# Mutating a minibinder against a cupin protein

The target is a cupin type-2 domain-containing protein.

Target sequence: MSPALPEPGAPRPEPVRTRVTNLYEGLLRDVTGDHGGTGTIRAHRAYPGAGAGAPVAFIDLVVLPPGTSIGPHQHADDEETYVILSGRGRMTLDGEEFTVRAGDVVPNRPHGEHGLANDGDEDITLLVFEVGPLGGAG

Starting binder: GPLSPMAQMLIIVIAIVAAMANRAKKKLKKAKKKGASKKKIKKAKKRYEDYKRTLDNLYEQLEYYLNQ

Here is the predicted structure of the unmutated complex.
């Protein structure tokens, strides 16, 4: 479990009406120092998941303004994927750094270390989704 | 058999990005219809094309997990 997840006291999950939700009708909320990163990013949990024991955890819309970051961090037995919708940034993935840009889909392996920094002049907008725990009670 | 959890999630994410692409397409059409500047139209087109590329990459990921 990541203690740096943004919102203590997050709203209870809403009932799932469809397999599709609408991101651009949600409200972005400020998250400062996410995973020890720099500055204030913005996030909205567009899909809160089915609850405890379910393998699908969440889908978030995240915006990183210039100069902000999601700090390098490690997950346990879950897989987290970044889907870059717009902008460019520097991705840290398992000790490697590389540039990401709109269209990139970056899976982050269980127990891997990853982070994302906006070293450019425009917002990075991404979806973050998490599946896990992959080795949970069978 | 049953879809893997990753395939299930990818289907949901694809639907979300498809909706974003559709909205971007409508904004591009509206900008062209009202005669917006060339710069504004080019930016709207890039946004739409970026979402389409994202969808292509998501479909590739889904295909991978469907074939496991």
């Amino acid at each position: 479990m990541s203690p740096a997840l943004p919102e203590p006291g997050a709203p209870r999950p809403e009932p799932v009406r469809t397999r599709v939700t609408n991101l651009y009708e949600g409200l972005l909320r400020d998250v400062t120092g996410d995973h020890g990163g720099t500055g204030t990013i913005r996030a909205h949990r567009a899909y809160p998941g089915a609850g405890a024991g379910a393998p699908v955890a969440f889908i978030d819309l995240v915006v990183l303004p210039p100069g902000t970051s999601i700090g390098p961090h490690q997950h346990a037995d879950d897989e987290e994927t970044y889907v870059i919708l717009s902008g460019r940034g520097r991705m840290t993935l398992d000790g490697e750094e590389f540039t990401v840009r709109a269209g990139d889909v970056v899976p982050n392996r269980p127990h891997g270390e990853h982070g994302l920094a906006n070293d450019g002049d425009e917002d990075i907008t991404l979806l973050v989704f998490e599946v896990g725990p992959l080795g949970g009670a069978g | 058999g049953p879809l893997s959890p990753m395939a299930q999630m990818l289907i949901i994410v694809i639907a979300i990005v498809a909706a974003m692409a559709n909205r971007a397409k409508k904004k591009l059409k509206k900008a062209k219809k009202k005669g917006a500047s060339k710069k504004k139209i080019k930016k709207a087109k890039k946004r739409y094309e970026d979402y389409k590329r994202t969808l292509d990459n998501l479909y590739e990921q889904l295909e991978y997990y469907l074939n496991q």

Every structure and outcome here reflects a prediction model's view of the interface, and none comes from an experiment.

(1) The first mutant makes M6F, M20E and R23K in the binder's first helix. M6 rests against target E79, F129 and V131, M20 against L23 and L85, and R23 against Y24. Predicted affinity is far lower than for the starting design, which remains the reference. No reliable pose emerges, but placing glutamate between two leucines is a plausible cost.

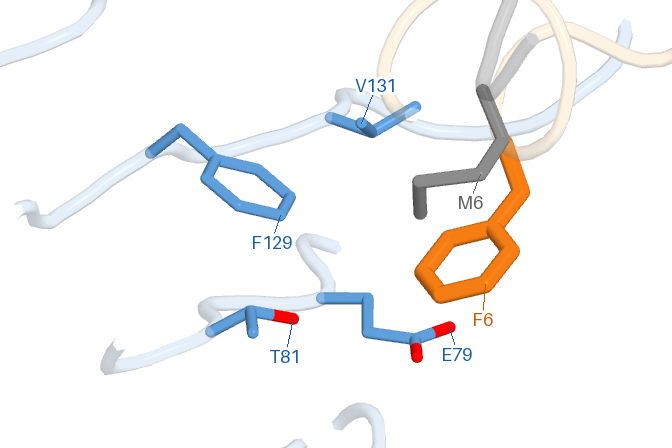
M6F near target E79, T81, F129 and V131, with the old side chain gray, the new one orange and target residues blue. Here and below, any dashes link polar atoms that lie close in one sampled model; some don't hold up in repeat predictions, and the text doesn't count them.

(2) I16D changes a residue that grazes target L23, I59 and L127, while R53Q, in the second helix, changes one lying against target G103. The mutant ranks far worse. Its placement is uncertain; aspartate probably suits those hydrophobic neighbors poorly, though losing the arginine may also matter.

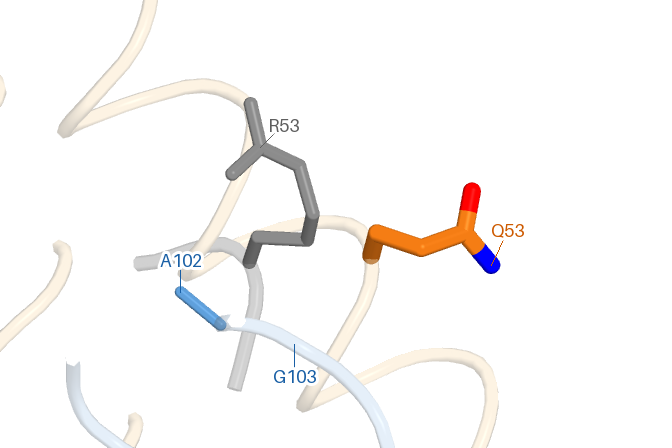
R53Q beside target A102 and G103.

(3) L10K and V13L alter two residues that meet target F129, with V13 also touching I59. The calculation strongly disfavors the pair and cannot settle on a pose. Lysine may bury a charge and leucine may crowd a snug site, but their effects cannot be separated.

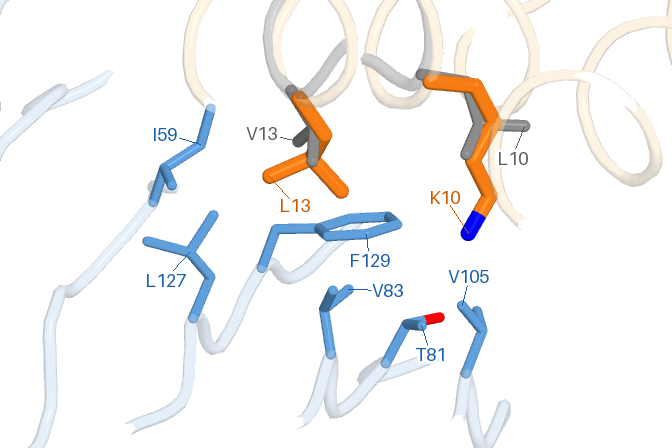
L10K and V13L overlaid on the reference pose, near target I59, L127 and F129.

(4) Next come A19I, N57Y and Q61F. A19 brushes target Y24, N57 hydrogen-bonds to the backbone of target G103, and Q61 contacts target V105. This mutant is expected to be a much weaker binder. With no dependable structure, crowding by three larger side chains is only a guess.

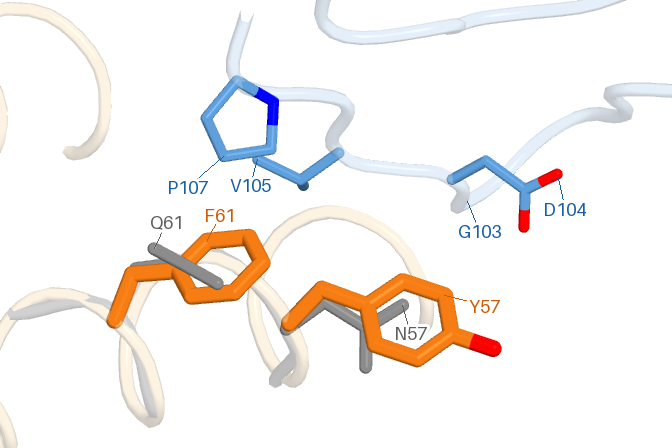
N57Y and Q61F overlaid on the reference pose, near target G103, D104, V105 and P107.

(5) R23L and N57D replace the residues that meet target Y24 and the G103 backbone, respectively. The change is computed to be very unfavorable, and the pose is unresolved. Aspartate cannot donate a hydrogen bond as asparagine does, and nearby target D104 may repel it.

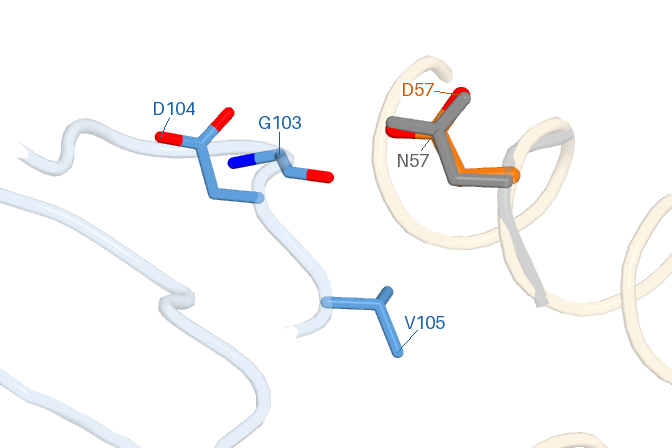
N57D beside target G103, D104 and V105.

(6) M6E changes the methionine against target E79, F129 and V131, and Q8D changes a residue with no lasting contact. The mutant ranks far below the reference. Its contacts are unclear, but glutamate next to an acid and two hydrophobic side chains is a likely mismatch.

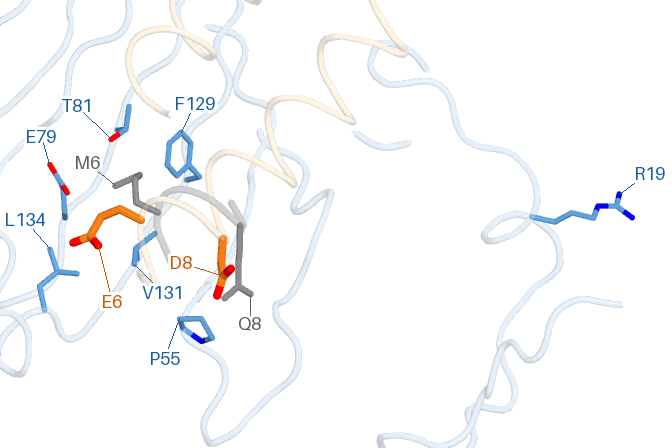
M6E and Q8D with target residues including R19, E79, F129 and V131.

(7) I16T and R23I revisit the light contact with target L23, I59 and L127 and the packing against target Y24. Predicted affinity is lower, though the drop is smaller than in the preceding mutants. No pose is trustworthy; threonine may be too polar for this patch, and R23I may contribute.

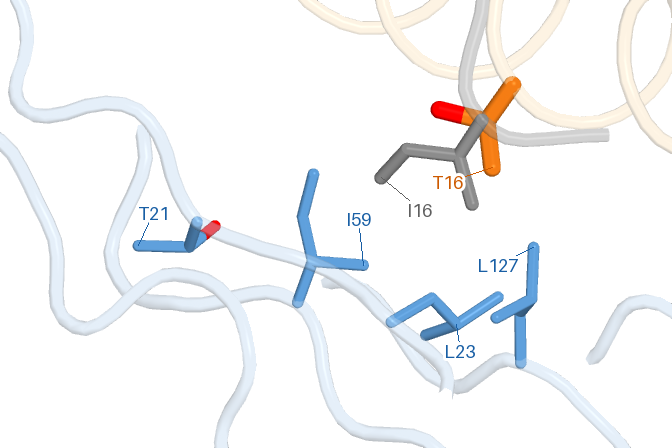
I16T near target T21, L23, I59 and L127.

(8) I12D and T54S change two lightly engaged residues: I12 skims target Y47 and I59, and T54 skims target V83, I84, L85 and G103. The mutant ranks better and becomes the reference. S54 hydrogen-bonds to the backbone of target I84 and D12 just reaches target R19, while binder M6 loses contact with target F129. The smaller serine may position its hydroxyl more easily, and aspartate may benefit from the nearby positive charge.

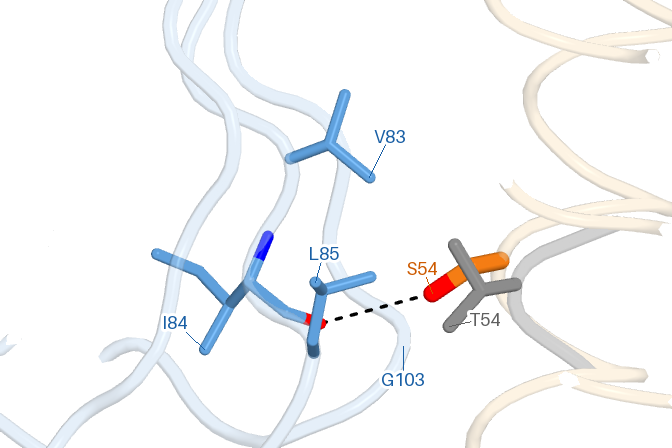
T54S among target V83, I84, L85 and G103.

(9) This mutant combines R53I and L58V. In the reference, R53 forms a salt bridge with target D104, hydrogen-bonds to the A102 backbone and lies against G103, close to the like-charged R101. L58 covers target V83 and V105. The pair is strongly disfavored by the calculation. No clear pose results, but isoleucine cannot make arginine's polar contacts, and the shorter valine may leave a gap.

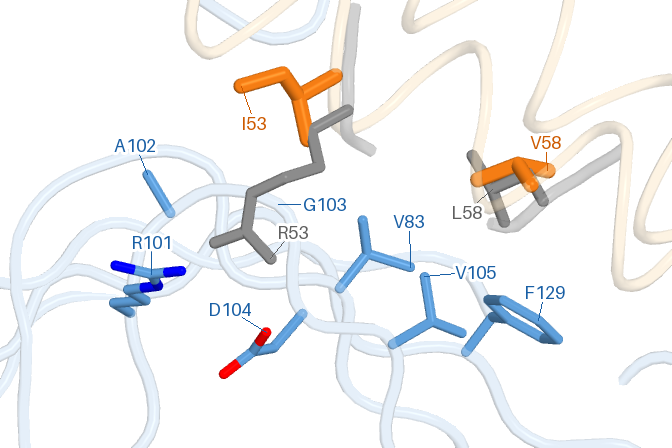
R53I and L58V with target residues including V83, R101, D104 and V105.

(10) P5R replaces a proline against target P55, and Q61E a glutamine that now only grazes target V105 and P107. Predicted affinity is higher, and both mutations are kept. R5 touches target P55 and V131 and hydrogen-bonds to the backbone of G132 and P133. E61 meets target P107 and forms a salt bridge with R109, although E79 is close. These gains appear to outweigh the loss of binder I16's packing with target L23 and of the S54 bond to target I84.

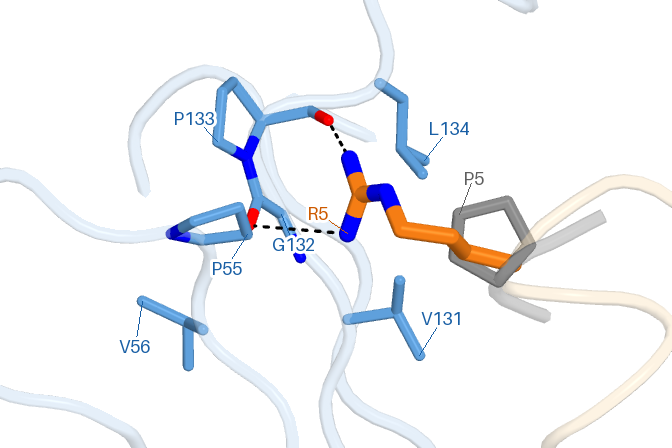
P5R near target P55, V131, G132 and P133.

(11) R5L changes the arginine that reaches the target's G132 and P133 backbone, and D50L changes an aspartate against target A102. A far weaker binder is expected. The pose is uncertain, but leucine's side chain cannot hydrogen-bond, which could explain part of the loss.

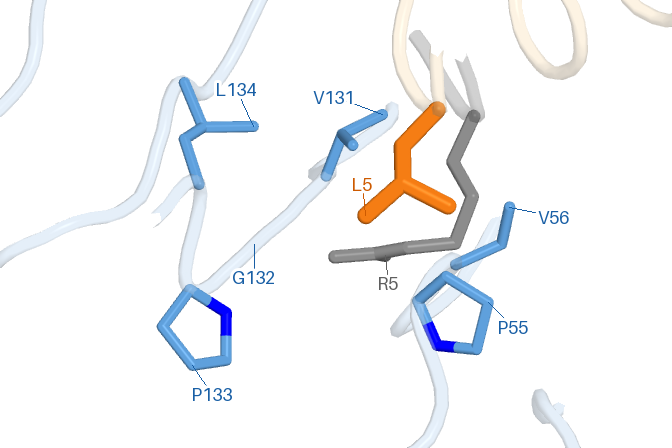
R5L near target P55, V131, G132 and P133.

(12) R5K alters the same backbone-binding arginine, and Q68E alters the terminal residue, which has no regular partner. The mutant ranks much worse and cannot be placed reliably. Lysine keeps the charge, so arginine's reach and multiple hydrogen-bond donors may be what counts, although Q68E cannot be excluded.

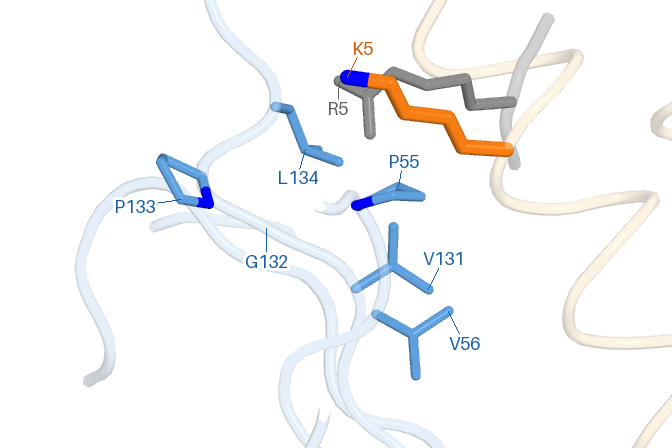
R5K alongside target P55, V131, G132 and P133.

(13) R23K, Y51L and N57R come together. R23 now lacks a stable contact, Y51 leans on target L85, and N57 bonds to the target's G103 backbone and touches V105. The calculation favors this mutant, making it the reference. K23 stays free, L51 only brushes target L85, and R57 keeps the V105 contact without the hydrogen bond. Elsewhere, binder V13 gains target L127, binder M20 gains target L23, and binder R47 hydrogen-bonds to the target's L85 backbone. A smaller residue at 51 may let the helices settle closer, but no mutation is tested alone.

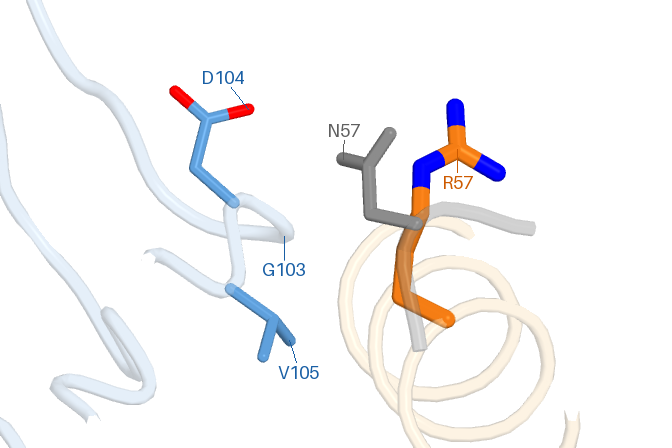
N57R beside target G103, D104 and V105.

(14) S4L and N67V change residues that make no consistent contact with the target. Predicted affinity falls sharply. Neither new side chain engages the target, yet the pose shifts: binder R5 loses its bond to target G132, M9 its packing with target Y47, and D50 its salt bridge with target R101. Local contacts do not explain the shift.

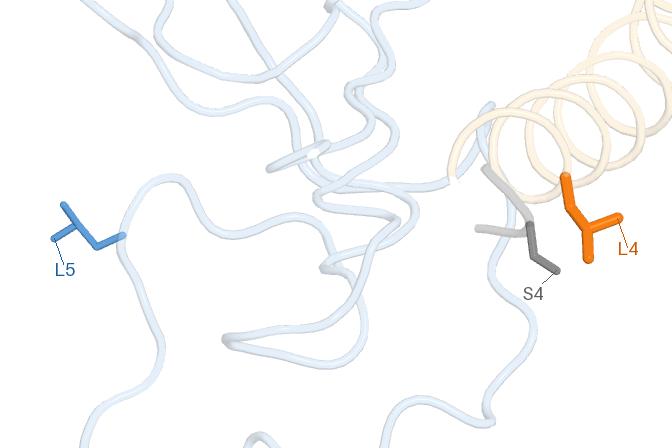
S4L with target L5.

(15) D50E lengthens the acid that pairs with target R101 and touches A102. Y65F removes the hydroxyl from a tyrosine that hydrogen-bonds to target E79 and lies against it. The combination is computed to be highly unfavorable, with no well-defined pose. The missing hydrogen bond, altered salt-bridge geometry or both could be responsible.

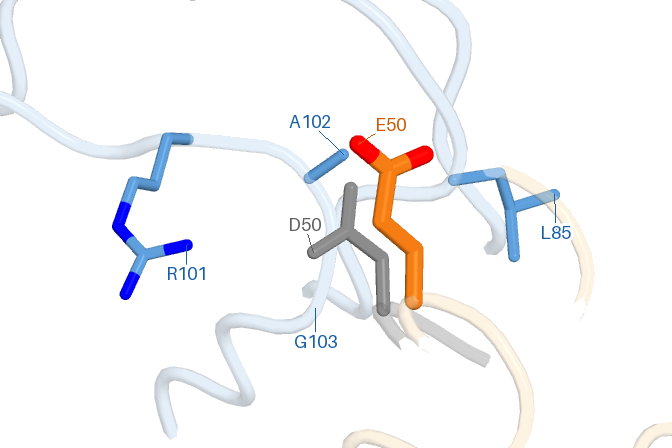
D50E near target L85, R101, A102 and G103.

(16) R5P and S54T restore two starting residues. R5 contacts target P55 and bonds to the G132 and P133 backbone, while S54 now bonds to the target's G103 backbone. The mutant ranks far worse. P5 and T54 make only glancing contacts, and the pose moves, separating binder P2 from target L134, D50 from target R101 and L58 from target F129. The lost hydrogen bonds probably help hold the helices in position.

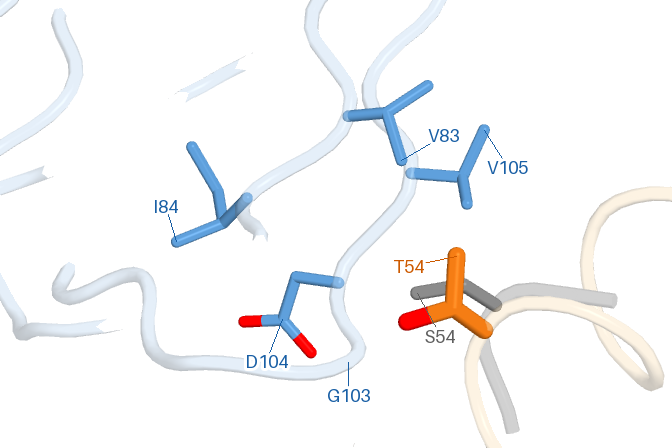
S54T among target V83, I84, G103, D104 and V105.

(17) This mutant carries D12I, S54T and E61K. D12 skims target Y47, S54 bonds to the target's G103 backbone, and E61 touches target P107 and pairs with R109. It is expected to be a much weaker binder. No convincing pose is found; lysine facing target R109 is a likely liability, though either reversion may add to it.

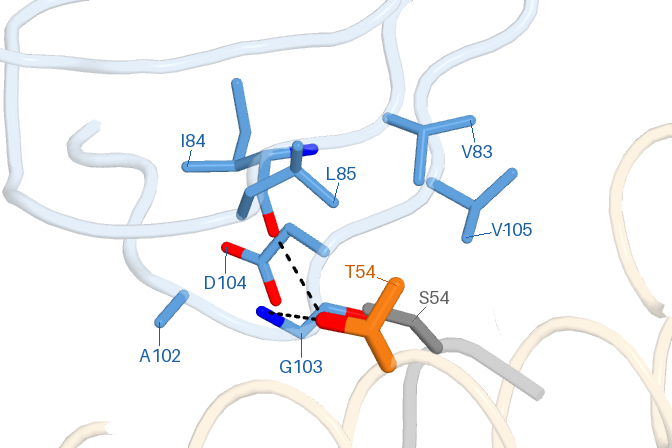
S54T with target residues including V83, I84, L85 and G103.

The best design is mutant 13, which carries P5R, I12D, R23K, Y51L, T54S, N57R and Q61E. It ranks far better than the start, and its interface is predicted with confidence.

Final binder: GPLSRMAQMLIDVIAIVAAMANKAKKKLKKAKKKGASKKKIKKAKKRYEDLKRSLDRLYEELEYYLNQ

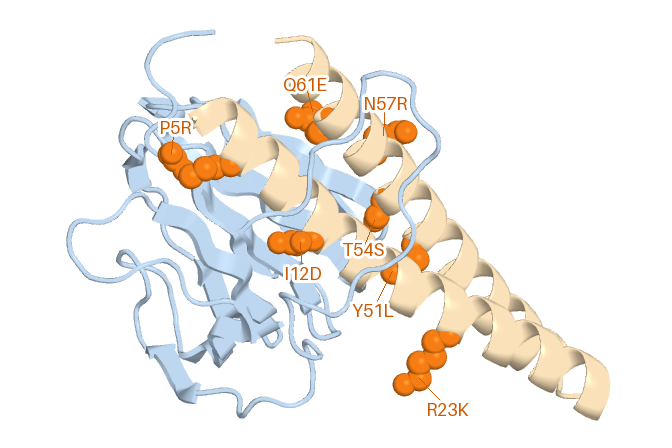
The final complex, with the target pale blue, the binder pale orange and side chains that differ from the start as orange spheres.

Against this target, the predictions favor a hydrophobic core with specific polar contacts around it. Binder M6, M9, L10, V13 and L58 cover the target strands around I59, V105, F129 and V131, while binder I16 and M20 extend the patch to target V20, L23, Y24 and L85. Methionine and aliphatic side chains of the existing sizes suit these positions.

Around that core, the favored binder has arginine at 5 for the target's G132 and P133 backbone, arginine at 47 for its L85 backbone, serine at 54 for its G103 backbone and tyrosine at 65 for its E79. Binder D50, R53 and E61 complement the charges of target R101, D104 and R109, respectively.

The predictions argue against putting charges in the core, removing those hydrogen-bonding groups or reversing the charge at 61. Conservative swaps and changes outside the contact surface can also be costly. Because every mutant combines mutations, these preferences for individual positions remain inferences.